Side-chain swaps in a minibinder designed against a Methanobrevibacter leucine-rich repeat protein

The target was a leucine-rich repeat protein from Methanobrevibacter sp., possibly a single domain of it.

Target sequence: MTIDELHIKLDLQYENKINILKDVAIKCNEGYLFIDSSNGHCYLFDKNGNEDDIKKIKSIGEDAFAYCENLESIEIPDSVKSIGIDAFWFCKNLKSIIIPDSVTSIRNFTFLGCTNLKSLTFKRKTIDQVKAMRNYPFGIKDESIIRCI

Starting binder sequence: MSELERRIDNLVRRYIREHRREFGSDAALLKFAQHKAHYVVIEEWDDVFDIAEAMDRVYERIKRELAQ

Computed backbone of the complex, before any changes:
């Protein structure tokens, strides 16, 4: 099954549940990672197109979304512990990203070239905790977009 | 064109020529060449934001050329 075939199958079967998955789909070892462009929610589908447990995603790998120009937003799954080198390198249309408190490691140049990024939000951390993380400010030029909730 | 931008442009065009057979699309080839050039110039220049700006100019120019 190709990513395009899977996308069509999911649109037909999950109308209104998986809005606008056409923009970003990534094949990975666990199957297919889809990102709903309307809210940044991630879904995992196995190689047969059946929904699988998103908790299987433990890391965002090195350059996983590098130059992913169609990615506008993403909420990182709360199973993710680390975000690799260049993971969102030159995601030029990425407007917002939410980092769960499970993430303890963000590597070099992760957001370098994200020129339209308006919000980088850390869950359940203080700004002092974020500033103490290694590699802060993670390739972000305008640190005022870095927020905590 | 700054010295940094000229350096990046030269590297990217060289990597495109050298690696053209290894990629099935111009988009994939350009992204590879940009990534490779980045890791050369971060050892030669200090300001990563100047690098990112120059890389963006090179990327958009070459992307336009490859689409013609």
């Amino acid at each position: 099954m190709t990513i395009d075939e899977l996308h069509i199958k999911l649109d037909l079967q999950y109308e209104n549940k998986i809005n606008i998955l056409k923009d970003v789909a990534i094949k990975c070892n666990e199957g297919y990672l889809f990102i709903d462009s309307s809210n940044g929610h991630c879904y995992l589908f196995d190689k047969n197109g059946n929904e699988d447990d998103i908790k299987k995603i433990k890391s965002i790998g090195e350059d996983a979304f590098a130059y992913c120009e169609n990615l506008e937003s993403i909420e990182i799954p709360d199973s993710v512990k680390s975000i690799g080198i260049d993971a969102f390198w030159f995601c030029k249309n990425l407007k917002s990203i939410i980092i769960p408190d499970s993430v303890t490691s963000i590597r070099n140049f992760t957001f370098l070239g994200c020129t339209n990024l308006k919000s980088l939000t850390f869950k359940r951390k203080t700004i002092d905790q974020v500033k103490a993380m290694r590699n802060y400010p993670f390739g972000i030029k305008d640190e005022s977009i870095i927020r905590c909730i | 064109m700054s010295e940094l931008e000229r350096r990046i442009d030269n590297l990217v065009r060289r990597y495109i020529r050298e690696h053209r057979r290894e990629f099935g699309s111009d988009a994939a080839l350009l992204k590879f060449a940009q990534h490779k050039a980045h890791y050369v110039v971060i050892e030669e220049w200090d300001d990563v934001f100047d690098i990112a700006e120059a890389m963006d100019r090179v990327y958009e120019r070459i992307k336009r050329e490859l689409a013609q």

All structures and outcomes described here were predicted by computation, and none was measured.

The first variant carried M55F in helix 3 of the binder, where Met55 lay against the target's Trp89 and Phe90. Predicted binding was weaker, and the starting design remained the running best. The variant could not be placed reliably on the target, so its contacts were unknown. A rigid ring may have fitted less easily beside these aromatic residues than flexible methionine did.

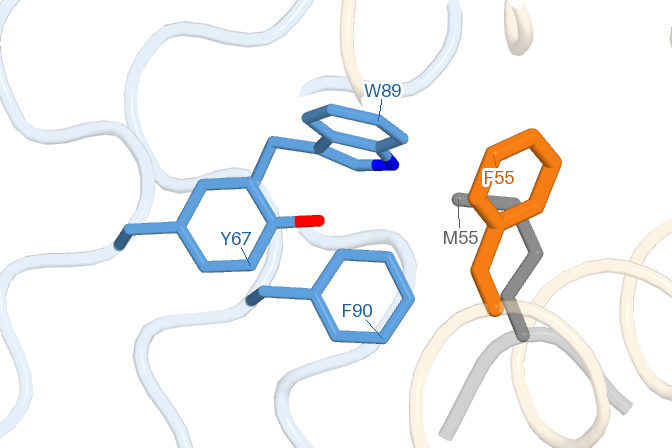
The M55F swap near target Tyr67, Trp89 and Phe90, with the old side chain in gray, the new one in orange and target residues in blue. Each close-up shows one of several predicted models, with close polar atoms joined by dashes; the text follows the consensus of the predictions, so the two can differ.

Next, H35K in helix 2 was paired with E60N in helix 3. His35 had hydrogen-bonded to the target's Asp86 and touched its Trp89, while Glu60 had formed a salt bridge with its Lys92. Predicted affinity rose, and this variant became the running best. Lys35 formed salt bridges with target Glu62, Asp63 and Asp86 while staying against Trp89, and Asn60 hydrogen-bonded to Lys92. The binder's Tyr39 also gained contact with target Phe109. A positive charge within an acidic cluster was a plausible source of the gain, although the swaps were not tested separately.

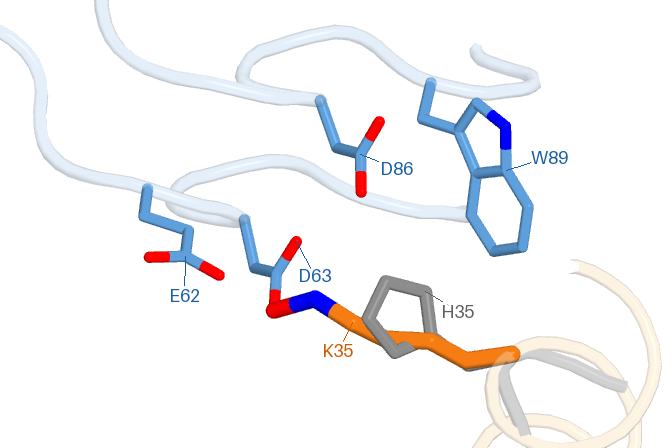
The H35K swap with target Glu62, Asp63, Asp86 and Trp89.

H38F replaced a helix 2 histidine that rested on the target's Trp89. The modelled interface improved, and the swap was carried forward. Phe38 kept that contact and also reached target Phe109 and Leu112. The larger, nonpolar ring probably covered this hydrophobic patch better than the polar imidazole had.

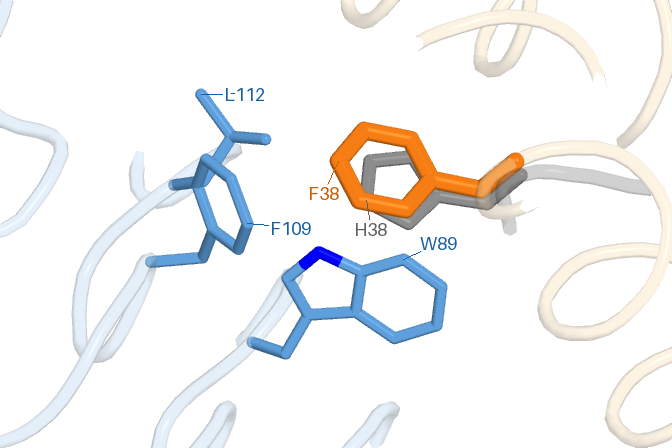
The H38F swap with target Trp89, Phe109 and Leu112.

In helix 3, A52K changed an alanine that sat against the target's Phe90 and Leu112. Predicted affinity fell sharply, and the swap was dropped. No dependable model of the complex emerged. A long, charged side chain was presumably hard to accommodate where a methyl group had met nonpolar residues.

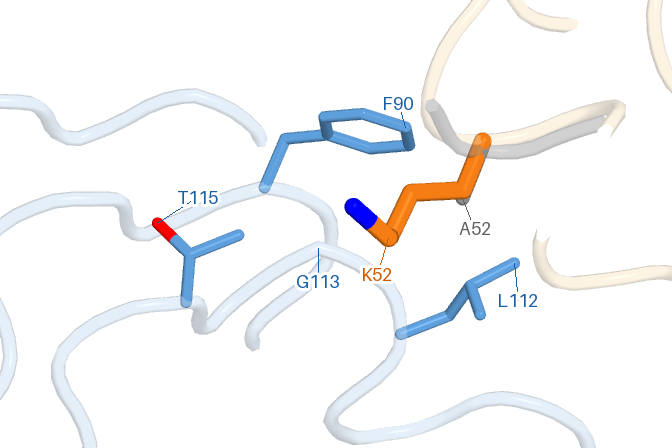
The A52K swap near target Phe90, Leu112, Gly113 and Thr115.

A52G removed the same methyl group from its place beside target Phe90 and Leu112. This variant had weaker predicted binding and was set aside. Gly52 only grazed Phe90 and no longer met Leu112. The methyl group seemed to fill useful space, and glycine may also have made the helix less stable.

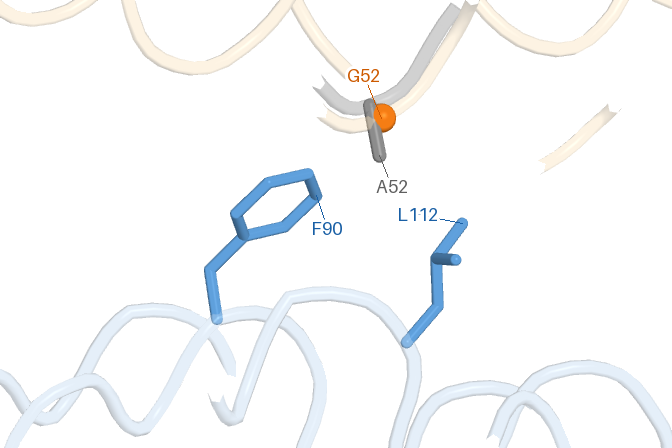
The A52G swap with target Phe90 and Leu112.

The following variant introduced Q34R in helix 2, where Gln34 had begun by lying against the target's Tyr67 and hydrogen-bonding to it. The modelled interface deteriorated, leaving the running best unchanged. Arg34 lay against target Trp89 instead. The binder's Asp56 gained contact with target Phe90, but its Phe49 lost Gly139, its Met55 lost Trp89, and its Glu53 lost a salt bridge to Lys141. These scattered changes suggested that the long arginine had shifted the binder's seating.

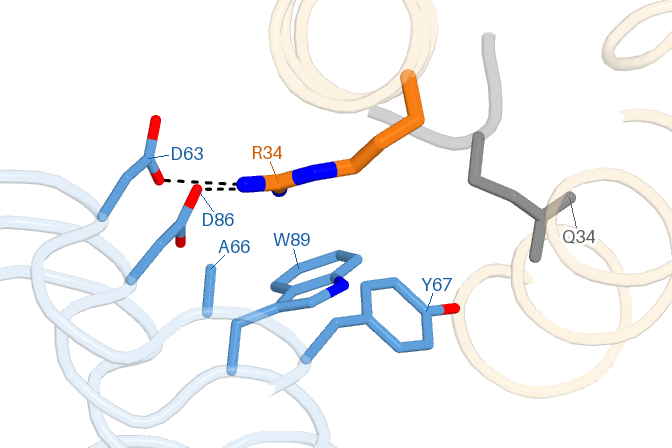
The Q34R swap with target Asp63, Ala66, Tyr67, Asp86 and Trp89.

K31L in helix 2 was then combined with Y59D in helix 3. Both old residues touched the target's Tyr67, and Tyr59 also hydrogen-bonded to its Glu69. Predicted affinity was essentially unchanged, and neither swap was retained. Leu31 contacted target Tyr67 and Trp89. Asp59 hydrogen-bonded to Tyr67 and formed a salt bridge with target Lys92, but sat near the like charge of Glu69. The binder's Leu30 and Lys63 gained contacts with Tyr67, although Lys63 also came close to the positive Lys92, and its Lys35 lost the bridge to target Glu62. Gains and losses may have cancelled.

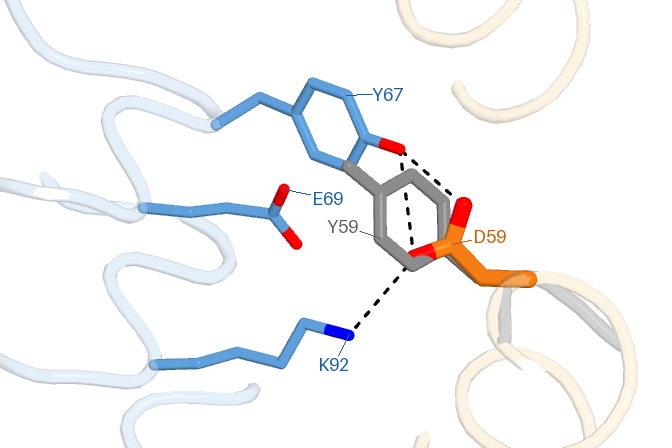
The Y59D swap with target Tyr67, Glu69 and Lys92, shown with the old binder laid onto the new pose.

A52M put a long, uncharged side chain in place of the alanine next to target Phe90 and Leu112. Predicted binding was weaker, so alanine stayed. Met52 kept those contacts and extended to target Gly113 and Thr115, while the binder's Phe49 lost target Gly139 and its Glu53 lost the bridge to Lys141. The extra bulk may have nudged this part of helix 3 away from the target.

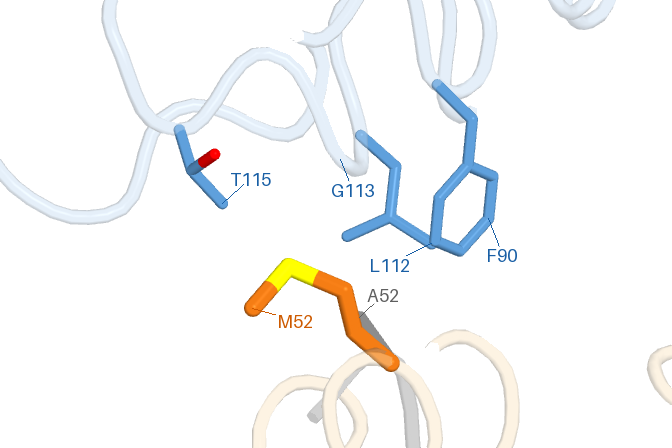
The A52M swap with target Phe90, Leu112, Gly113 and Thr115.

K31L was tried again, now with M55L. In the running best, Lys31 touched the target's Tyr67, and Met55 its Trp89 and Phe90. The pair gave stronger predicted binding and was carried forward. Leu31 lay against target Ala66 and Trp89, and Leu55 preserved the methionine's contacts. The binder's Asp56 gained a hydrogen bond to target Tyr67 and contact with Phe90 and Lys92. Its Phe49 lost Gly139 and its Glu53 lost the Lys141 bridge, so those losses were not decisive in themselves. The leucines may have enclosed Trp89 more snugly, but neither could be credited alone.

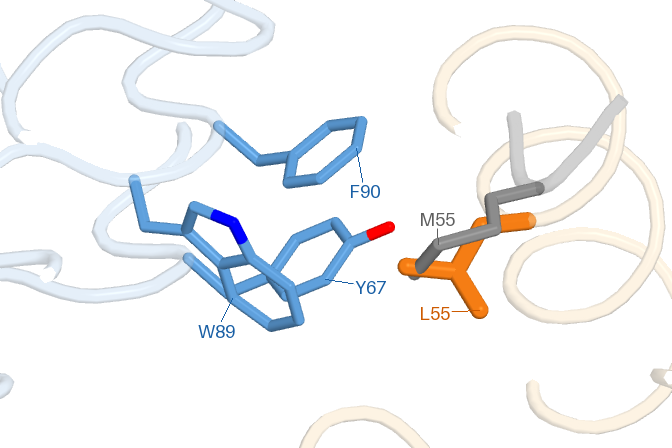
The M55L swap with target Tyr67, Trp89 and Phe90.

K35E and K63L together replaced the binder lysines that formed salt bridges with the target, Lys35 with Glu62, Asp63 and Asp86, and Lys63 in helix 3 with Glu69. Predicted affinity fell, and both lysines were kept. Glu35 still touched Trp89 but faced the negative charges of Asp63 and Asp86, while Leu63 made no lasting contact. The binder's Tyr59 also lost Glu69, and its Asn60 lost the hydrogen bond to target Lys92. Repulsion and lost charge pairing probably both contributed.

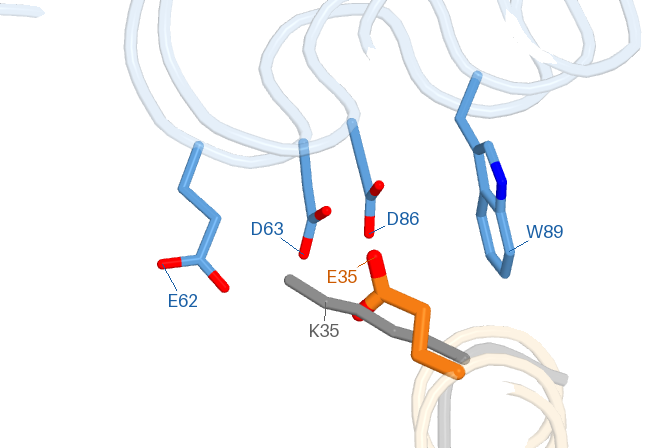
The K35E swap with target Glu62, Asp63, Asp86 and Trp89.

N10D altered a helix 1 asparagine that had no persistent contact with the target. Predicted binding stayed about the same, and the swap was not adopted. Asp10 likewise made no lasting contact, and its charge was probably too distant to matter.

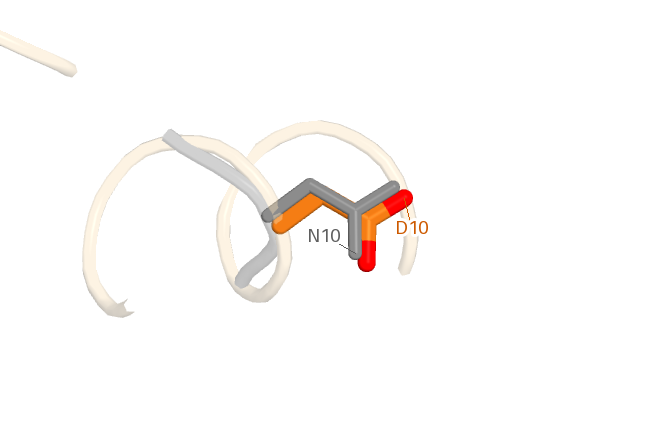
The N10D swap, with no target residue close enough to be drawn.

Another variant combined F49I and D56F in helix 3. Phe49 lay against the target's Leu112, Ile140 and Lys141. Asp56 hydrogen-bonded to its Tyr67, touched Phe90 and formed a salt bridge with Lys92. The modelled interface deteriorated severely, and the variant was discarded. Its placement was too uncertain for contacts to be assigned. Isoleucine would offer less surface, and phenylalanine could not make aspartate's polar bonds, so either swap might have been responsible.

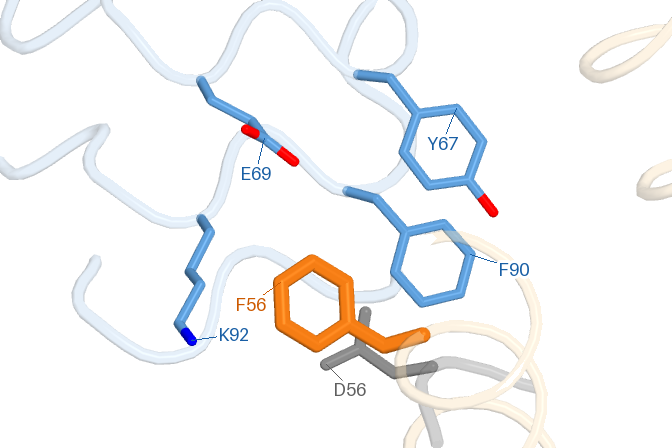
The D56F swap near target Tyr67, Glu69, Phe90 and Lys92.

E53Y and Y59E also both lay in helix 3. Glu53 by then only brushed the target's Lys141, whereas Tyr59 rested on its Tyr67 and Glu69 and hydrogen-bonded to the latter. Predicted binding was much weaker, and the running best stood. Tyr53 found no stable partner. Glu59 hydrogen-bonded to Tyr67 and paired with target Lys92, but lay close to the negative Glu69. The binder's Asp56 lost its contacts with Tyr67 and Phe90, and its Lys35 lost the bridge to Glu62. Glu59 may have disturbed Asp56, but the earlier variant containing Asp59 had shown little change, so an acid at this position did not by itself explain the size of the drop.

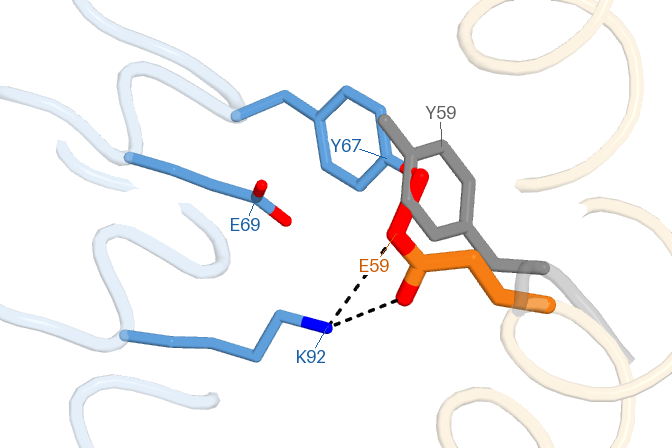
The Y59E swap with target Tyr67, Glu69 and Lys92.

K35M was paired with N60Y. Lys35 engaged the target's acidic cluster and Trp89, and Asn60 hydrogen-bonded to its Lys92. There was a large fall in predicted affinity, and neither swap was kept. The complex could not be modelled with confidence. Methionine has roughly lysine's reach without its charge, so lost salt bridges were a likely cause, although the bulky tyrosine could also have interfered.

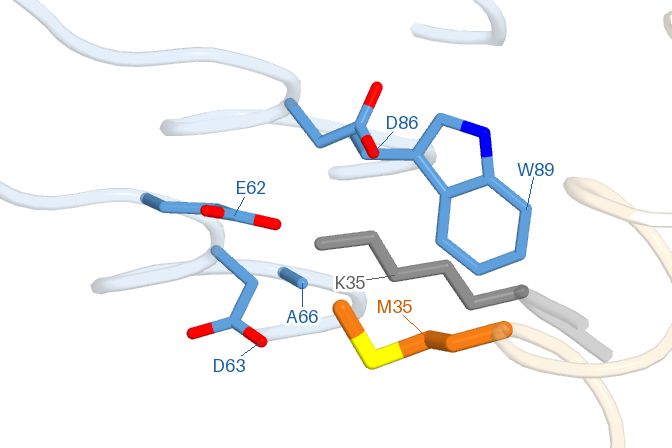
The K35M swap near target Glu62, Asp63, Ala66, Asp86 and Trp89.

Q34A shortened the helix 2 glutamine, which in the running best now lay against the target's Trp89. Predicted affinity rose, making this variant the new running best. Ala34 made only glancing contact with Trp89, and the binder's Tyr59 lost its hold on target Glu69. The contacts did not explain the gain. Alanine may have stabilized the helix or relieved crowding near Trp89, the latter being consistent with the result for arginine.

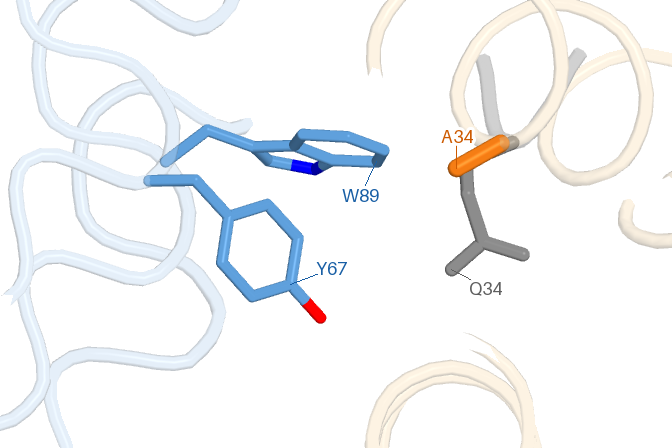
The Q34A swap with target Tyr67 and Trp89.

Y39R and A52R placed an arginine in each of helices 2 and 3. Tyr39 hydrogen-bonded to the target's Asp86 and touched its Phe109, and Ala52 sat against its Phe90 and Leu112. The modelled interface deteriorated greatly, and the variant was dropped. Arg39 formed salt bridges with target Glu62 and Asp86 but gave up Phe109. Arg52 extended to target Gly113 and Thr115 and approached the like charge of Lys141. Earlier single swaps pointed to position 52 as a likely cause, leaving the effect of Arg39 unresolved.

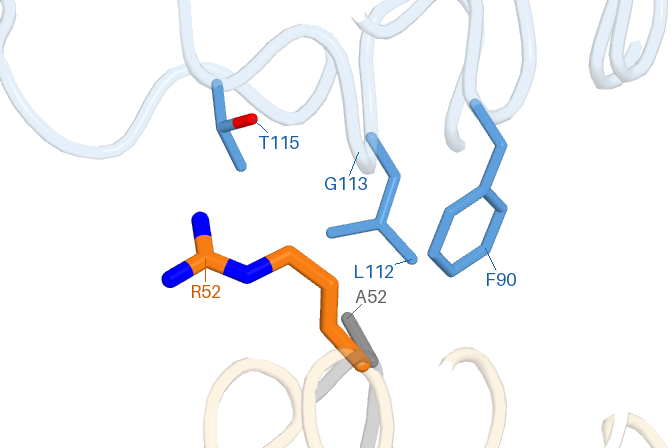
The A52R swap with target Phe90, Leu112, Gly113 and Thr115.

K35M was also tested with A52L, changing the lysine at the target's acidic cluster and the alanine beside its Phe90 and Leu112. Predicted binding was far weaker, so the running best was retained. No trustworthy binding arrangement was obtained. Lost charge at position 35 and added bulk at position 52 were both plausible causes and could not be separated.

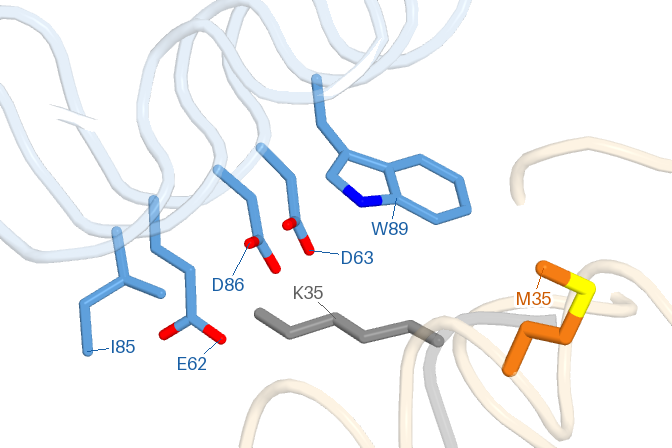
The K35M swap near target Glu62, Asp63, Ile85, Asp86 and Trp89.

A52W exchanged the alanine adjoining target Phe90 and Leu112 for tryptophan. Predicted affinity fell steeply, and the swap was not kept. Trp52 touched both residues as well as target Gly113 and Thr115. As with methionine, wider contact brought no benefit, probably because the helix had to approach the target closely here.

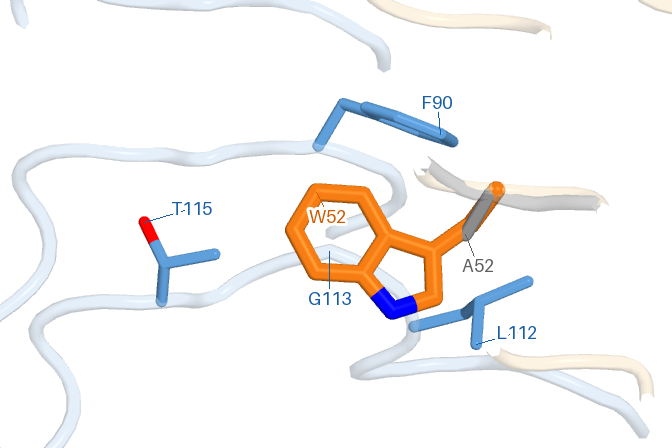
The A52W swap with target Phe90, Leu112, Gly113 and Thr115.

The best design overall carried K31L, Q34A, H35K, H38F, M55L and E60N. Its interface was modelled with confidence, and its predicted binding was much stronger than that of the starting design.

Final binder sequence: MSELERRIDNLVRRYIREHRREFGSDAALLLFAAKKAFYVVIEEWDDVFDIAEALDRVYNRIKRELAQ

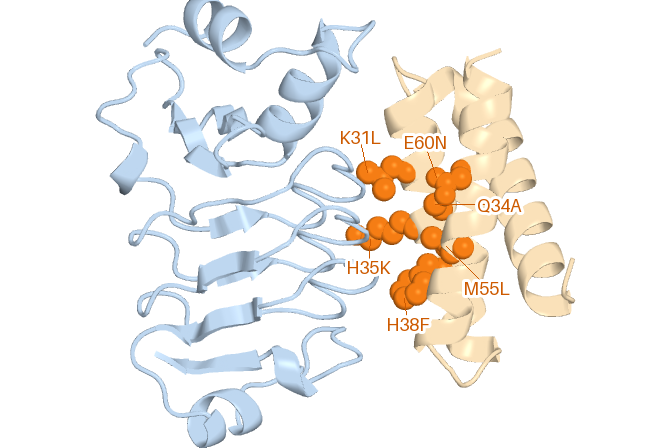
The final complex, with the target in pale blue, the binder in pale orange and the side chains that differ from the start as orange spheres.

The predictions favored a binder whose helices 2 and 3 covered the target's loop residues Trp89, Phe90, Phe109 and Leu112 with well-fitted nonpolar side chains. These included phenylalanine at binder position 38 and, as a pair, leucines at 31 and 55. The binder's Ile42, Val48 and Phe49 extended this surface, with Phe49 reaching target Ile140 and Lys141. Small size was favored at position 34 and especially at 52, where alanine outperformed glycine and every variant with a larger residue.

Around this core, the predictions favored complementary polar groups. Binder Lys35 faced target Glu62, Asp63 and Asp86, Tyr39 hydrogen-bonded to Asp86, Asp56 and Asn60 engaged Lys92, Asp56 and Tyr59 met Tyr67, and Lys63 paired with Glu69. Support for these residues came from modelled contacts and combined swaps, so their individual importance was less certain. The predictions argued against bulk at 52, arginine at 34, phenylalanine at 55, and variants that removed the positive charge at 35.